# Substitutions in an antibody Fv against a Runella DUF2642 protein

The target is a DUF2642 domain-containing protein from Runella.

Target sequence: MGKRLIRVFQAQLSARTSELLNREINVVLKSDQTFFGRCLKIENQLLFLEDQRMHLHTLAFTQIDTVVYDQSATF

Starting Fv, with heavy (H:) and light (L:) chains each numbered sequentially: VH: QVQLVQSGAEVKKPGASVKVSCKAFGYTFIFHTMHWVRQAPGQGLEWVGWINTFRGKTRYAQKFQGRVTMTRDTSISTAYMELSRLRSDDTAVYYCAREPTGGVGYPLDYWGQGTMVTVSS VL: DIQMTQSPSSVSASVGDRVTIACQASQSISNSLNWYQQRPGKAPQLLIYKASTLQSGVPSRFSGSGSGTDFTLTINSLQPEDFATYYCQQDSSDPFTFGGGTKLEIK

All structures and binding outcomes here are computed predictions, not measurements.

## Round 1: H:Ile30 to Leu and H:Thr33 to Tyr

In CDR-H1, H:Ile30 grazes target Leu56, and H:Thr33 grazes target Met54, His55 and Leu56. This variant's predicted affinity is lower than that of the start, which remains the working design.

The variant cannot be placed reliably, so its contacts are unknown. Tyrosine may be too bulky here, but either substitution could be responsible.

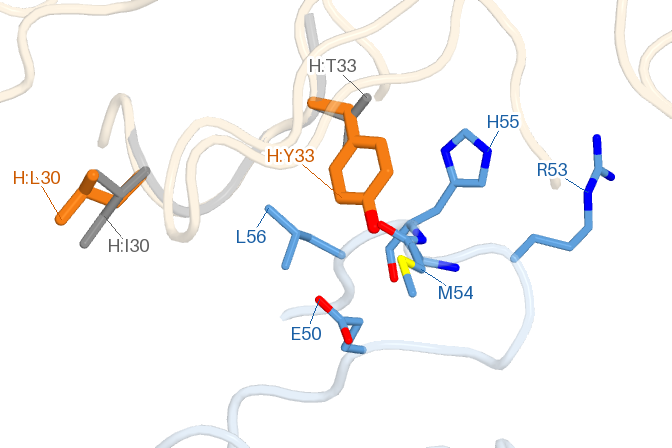
H:Ile30 to Leu and H:Thr33 to Tyr overlaid on the earlier pose, with old side chains gray, new ones orange, and target Glu50 and Arg53 through Leu56 blue. Here and below, any dashes link polar atoms that lie close in one sampled model; the text counts only contacts that most of the models share.

## Round 2: H:Lys57 to Ile and H:Val104 to Gly

H:Lys57 in CDR-H2 rests against target Met54, while H:Val104 in CDR-H3 has no lasting contact. When the pair is modeled, the complex is stabilized, and both enter the working design.

H:Ile57 keeps the methionine contact, and H:Gly104 brushes target Gln33. H:Thr33 gains a hydrogen bond to the target Leu56 backbone, while H:Gly103 loses its bond to target Gln33. Nonpolar isoleucine plausibly suits methionine better, though the glycine may also contribute.

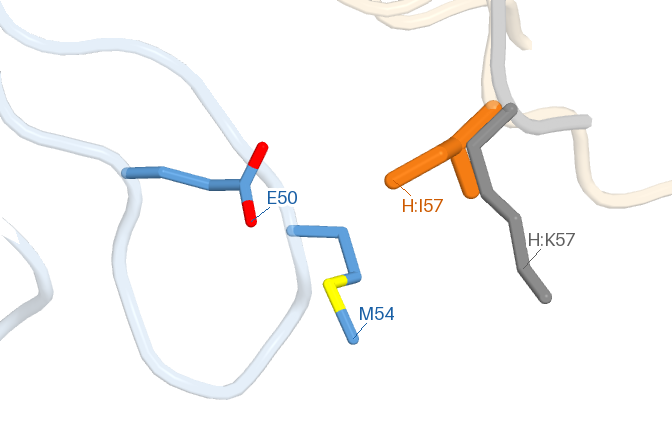
H:Lys57 to Ile, with target Glu50 and Met54.

## Round 3: H:Glu99 to Thr and L:Ser92 to Ile

H:Glu99 in CDR-H3 lies against target His55 and hydrogen-bonds to it, while the L:Ser92 backbone in CDR-L3 bonds to target Arg53. Carrying both substitutions, the Fv is predicted to bind far more weakly than the working design, so neither is kept.

No dependable structure emerges. Threonine is shorter and uncharged, and may fail to hold the histidine.

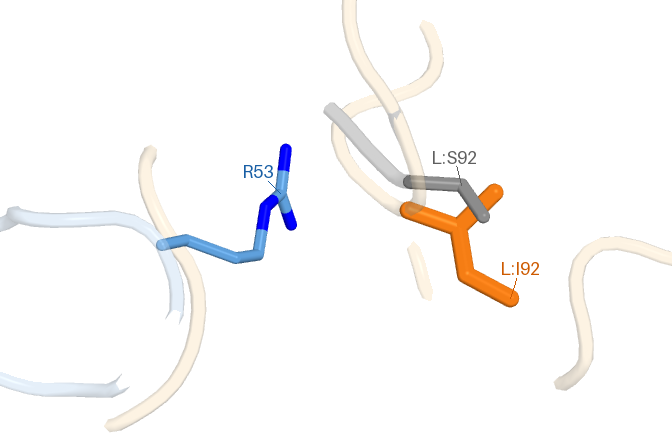
L:Ser92 to Ile, with target Arg53.

## Round 4: H:Thr33 to Gln

H:Thr33 hydrogen-bonds to the backbone of target Leu56. The glutamine variant is expected to keep roughly the affinity of the working design, and threonine stays.

H:Gln33 bonds instead to the target Met54 backbone and leans on target His55, apparently an even trade.

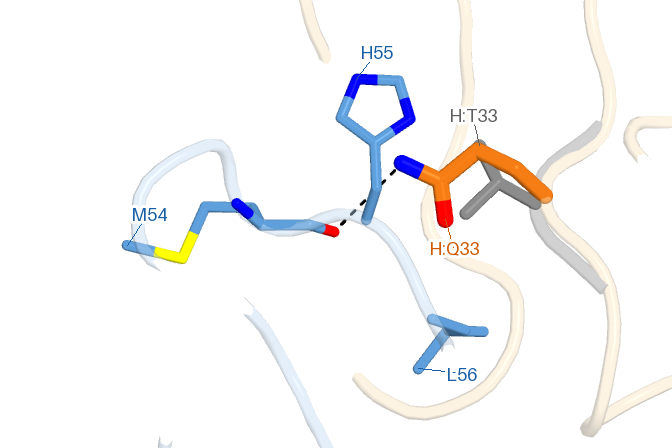
H:Thr33 to Gln, with target Met54, His55 and Leu56.

## Round 5: H:Ile57 to Arg

H:Ile57 sits against target Met54. With arginine, modeled engagement with the target fades, so isoleucine is retained.

H:Arg57 still reaches the methionine, but H:Thr33 loses its hydrogen bond and H:Tyr106 its packing against target Asp51. This suggests that position 57 prefers a compact hydrophobe to a long, charged side chain.

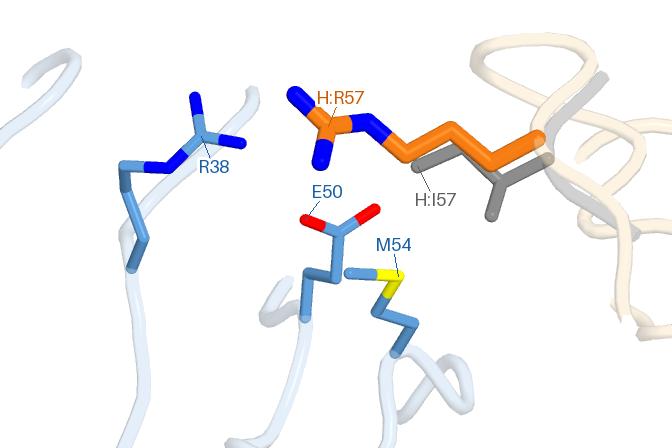
H:Ile57 to Arg, with target Arg38, Glu50 and Met54.

## Round 6: H:Phe31 to Glu and H:Pro100 to Asp

H:Phe31 in CDR-H1 covers target Leu46, Phe48 and Thr58, while H:Pro100 in CDR-H3 has no stable target partner. The variant's computed affinity is higher than the working design's, and both substitutions carry forward.

H:Glu31 still touches target Phe48 and Thr58, and H:Asp100 remains unengaged. H:Thr101 gains hydrogen bonds to target His57 and the Leu56 backbone, although the two contacts lost in round 5 vanish here too. Removing proline may let the loop settle differently.

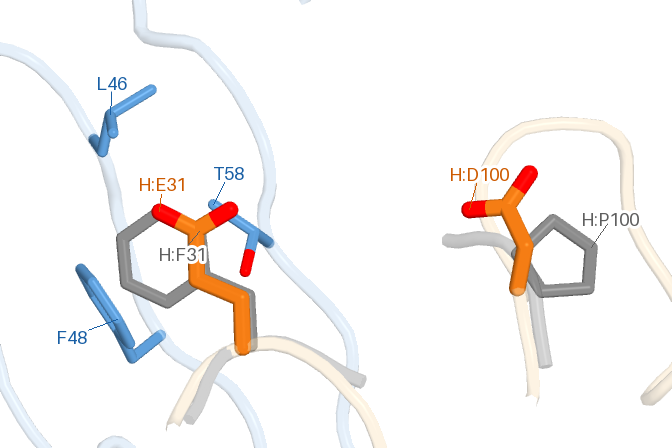
H:Phe31 to Glu and H:Pro100 to Asp, with target Leu46, Phe48 and Thr58.

## Round 7: H:Phe54 to Ile

H:Phe54 in CDR-H2 contacts target Leu40, Lys41, Phe48 and Leu56. When isoleucine is modeled, the complex is stabilized, and this becomes the working design.

H:Ile54 keeps the nonpolar partners, while H:Ile30 now meets target Lys41. A smaller, branched side chain probably fits this hydrophobic strand surface more comfortably.

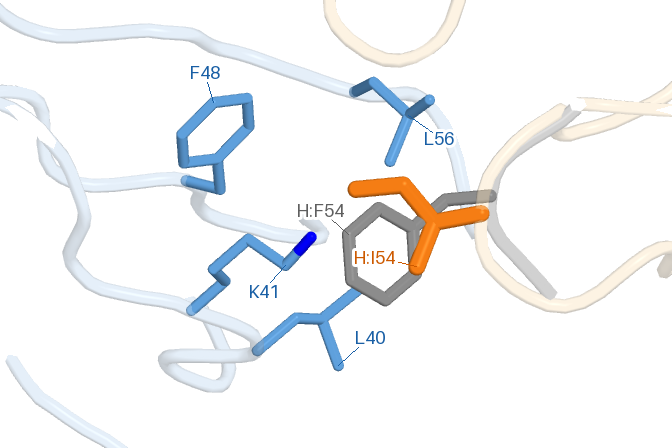
H:Phe54 to Ile, with target Leu40, Lys41, Phe48 and Leu56.

## Round 8: H:Glu31 to Tyr and H:Glu99 to Ser

H:Glu31 touches target Phe48 and Thr58, and H:Glu99 holds target His55. Carrying this pair, the Fv is predicted to be a much weaker binder, and the working design stands.

H:Tyr31 adds contact with target Leu46 and a backbone hydrogen bond to target Thr58, but H:Ser99 scarcely reaches the histidine. H:Arg55 also comes near the like charge of target Arg38. Losing the histidine bond is a plausible cause, though it is not isolated.

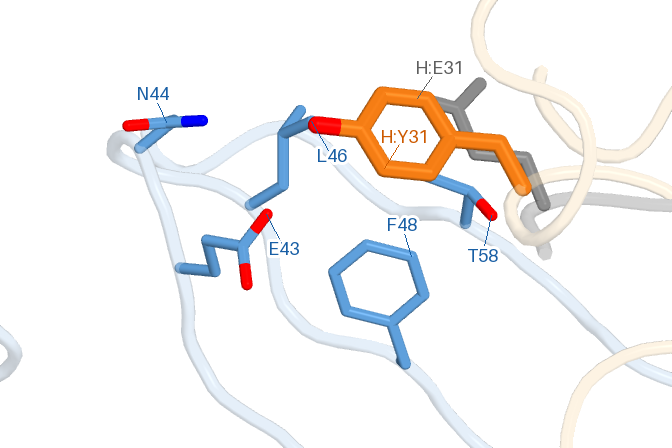
H:Glu31 to Tyr, with target residues including Leu46, Phe48 and Thr58.

## Round 9: H:Ile54 to Tyr and H:Ile57 to Lys

H:Ile54 lies on target Leu40, Phe48 and Leu56, and H:Ile57 on target Met54. The variant is expected to lose a great deal of affinity and is set aside.

Both new residues keep these partners, but H:Ile30 leaves target Lys41 and Phe48, and L:Phe96 leaves target His55. Larger, more polar side chains may shift how the whole Fv sits.

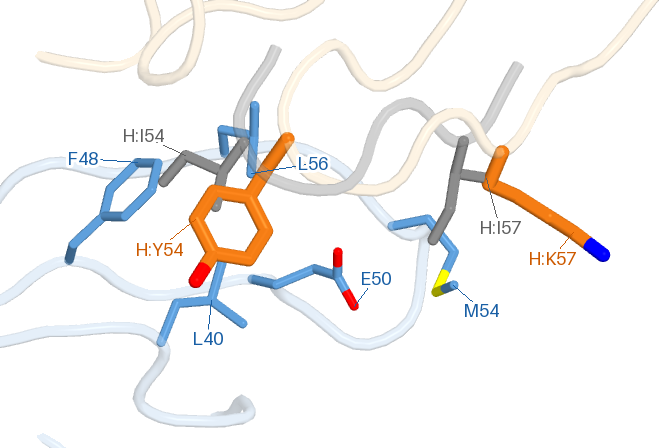
H:Ile54 to Tyr and H:Ile57 to Lys, with target Leu40, Phe48, Glu50, Met54 and Leu56.

## Round 10: H:Tyr106 to Glu

H:Tyr106 in CDR-H3 hydrogen-bonds to target Asp51 and rests against target Arg53 and His55. Predicted engagement fades with glutamate, so tyrosine stays.

H:Glu106 forms a salt bridge with the arginine and bonds to the histidine, but it sits near the negative aspartate, and H:Glu99 loses its hold on the histidine. Repulsion and that loss probably outweigh the gains.

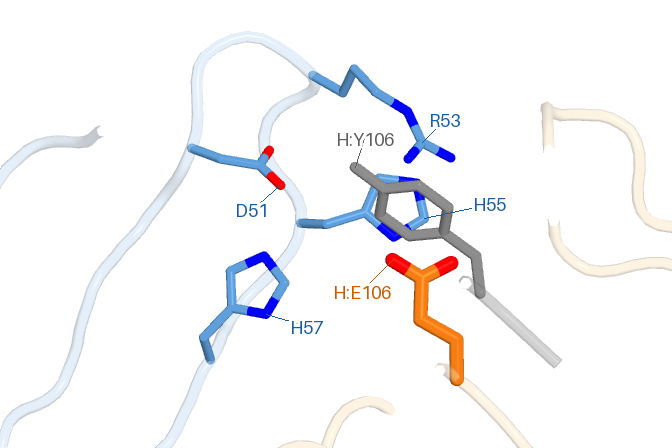
H:Tyr106 to Glu, with target Asp51, Arg53, His55 and His57.

## Round 11: H:Glu99 to Tyr and H:Thr101 to Ser

H:Glu99 bonds to target His55, and H:Thr101 to target His57 and the Leu56 backbone. The variant's predicted affinity is far lower than the working design's, and both substitutions are dropped.

H:Tyr99 finds no lasting partner. H:Ser101 trades threonine's bonds for packing against target Leu56 and a backbone pairing with target Thr58. Every variant lacking H:Glu99 has fared very poorly, which implicates this residue, although each carries a second change.

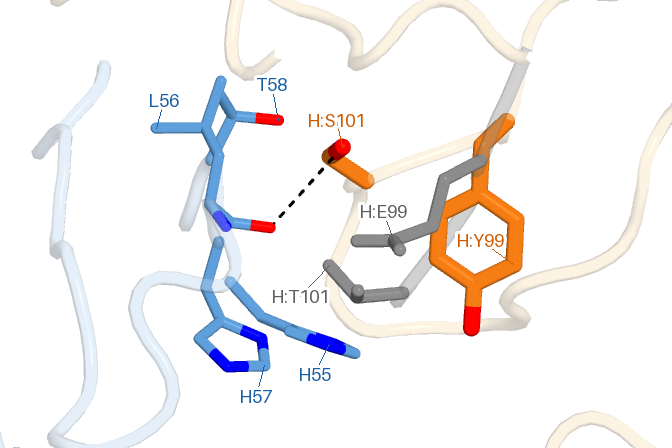
H:Glu99 to Tyr and H:Thr101 to Ser, with target His55 through Thr58.

## Round 12: H:Ile30 to Glu and H:Ile57 to Lys

H:Ile30 touches target Lys41 and Phe48, and H:Ile57 touches target Met54. When the pair is modeled, the complex is strongly destabilized, so both isoleucines remain.

H:Glu30 forms a salt bridge with target Lys41 but approaches negative target Glu43, while H:Lys57 keeps the methionine contact. Charges likely make poor replacements for nonpolar packing at one or both sites.

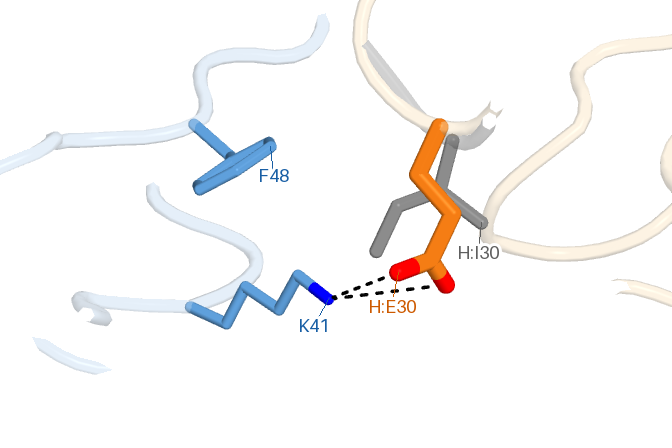
H:Ile30 to Glu, with target Lys41 and Phe48.

## Round 13: H:Phe29 to Leu

H:Phe29 in CDR-H1 makes no persistent contact with the target. Carrying leucine, the Fv is predicted to bind more strongly, and it becomes the working design.

H:Leu29 makes none either, so contacts do not explain the gain. An effect on loop shape is possible.

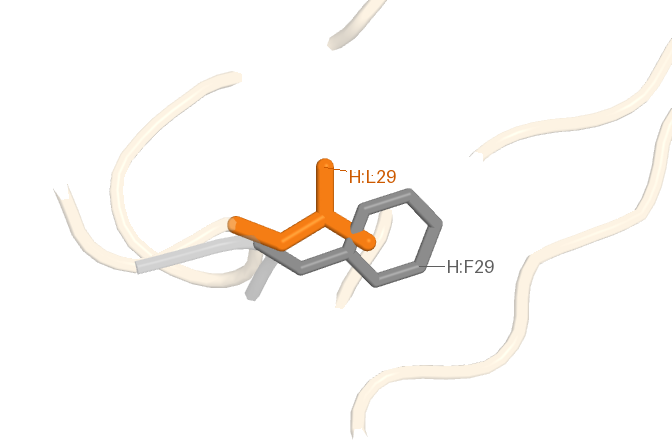
H:Phe29 to Leu, with no target residue near enough to show.

## Round 14: H:Arg59 to Tyr and H:Gly103 to Glu

H:Arg59 in CDR-H2 skims target Met54, and H:Gly103 in CDR-H3 skims target Gln33. The variant is expected to keep about the same affinity and is not adopted.

H:Tyr59 has no regular partner, and H:Glu103 stays marginal. L:Asp94 gains a salt bridge to target Arg53 and a hydrogen bond to target His55, without evident net benefit.

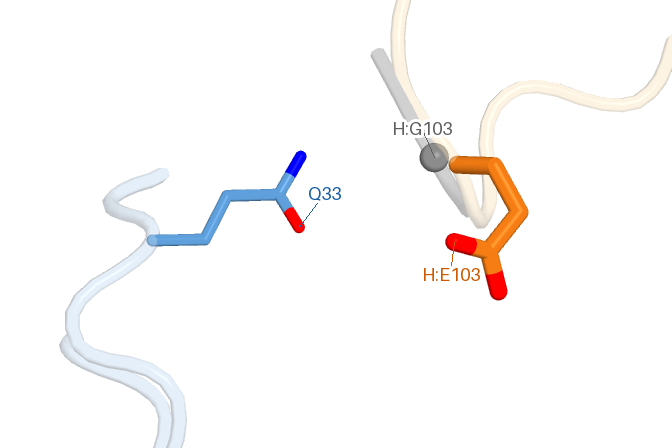
H:Gly103 to Glu, with target Gln33.

## Round 15: H:Glu31 to Phe

H:Glu31 lies against target Phe48 and Thr58, bonding to the latter through its own backbone. Modeled engagement fades with phenylalanine, so glutamate is kept.

H:Phe31 preserves these contacts and adds target Leu46, while L:Asp94 gains a salt bridge to target Arg53. The contacts therefore do not explain the loss. Glutamate may suit a partly exposed position, and may account for some of round 6's gain.

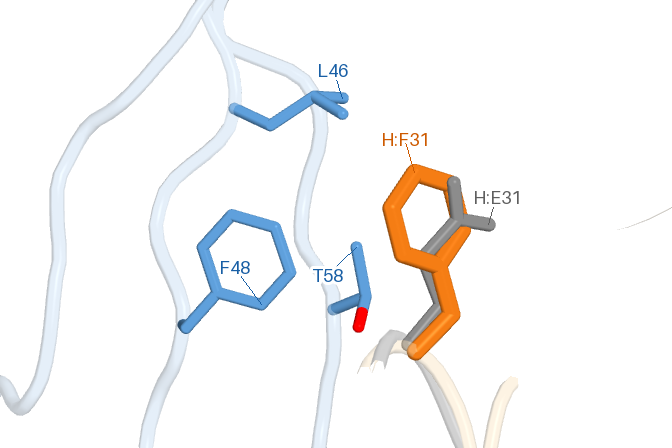
H:Glu31 to Phe, with target Leu46, Phe48 and Thr58.

## The final design

The round 13 variant ranks best, with predicted binding far stronger than the start's. It carries H:Phe29 to Leu, H:Phe31 to Glu, H:Phe54 to Ile, H:Lys57 to Ile, H:Pro100 to Asp and H:Val104 to Gly.

Final sequence: VH: QVQLVQSGAEVKKPGASVKVSCKAFGYTLIEHTMHWVRQAPGQGLEWVGWINTIRGITRYAQKFQGRVTMTRDTSISTAYMELSRLRSDDTAVYYCAREDTGGGGYPLDYWGQGTMVTVSS VL: DIQMTQSPSSVSASVGDRVTIACQASQSISNSLNWYQQRPGKAPQLLIYKASTLQSGVPSRFSGSGSGTDFTLTINSLQPEDFATYYCQQDSSDPFTFGGGTKLEIK

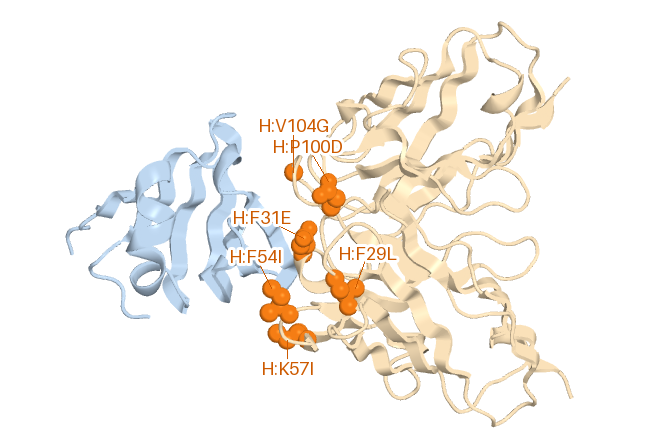
The final complex, with the target pale blue, the binder pale orange and the substituted side chains as orange spheres.

## What this target wants from a binder

The predictions favor compact hydrophobic side chains against the target's strands: H:Ile54 on target Leu40, Phe48 and Leu56, H:Ile57 on target Met54, and probably H:Ile30 on target Lys41 and Phe48.

They also favor a polar network, with H:Glu99 bonding to target His55, H:Tyr106 to target Asp51 and H:Thr101 to target His57. Around it, H:Trp50 meets target Met54 and His55, H:Asn52 and H:Arg55 engage target Glu50, and the L:Asp91 and L:Ser92 backbones hold target Arg53, though none of these supporting residues is tested alone. In CDR-H1, H:Leu29 and H:Glu31 each outrank phenylalanine.

The models argue against replacing H:Glu99 and, on the heavy chain, against aromatics at 54, positive charges at 57 and glutamate at 106. They give no reason to pursue a new salt bridge that brings a like charge close or displaces an existing contact.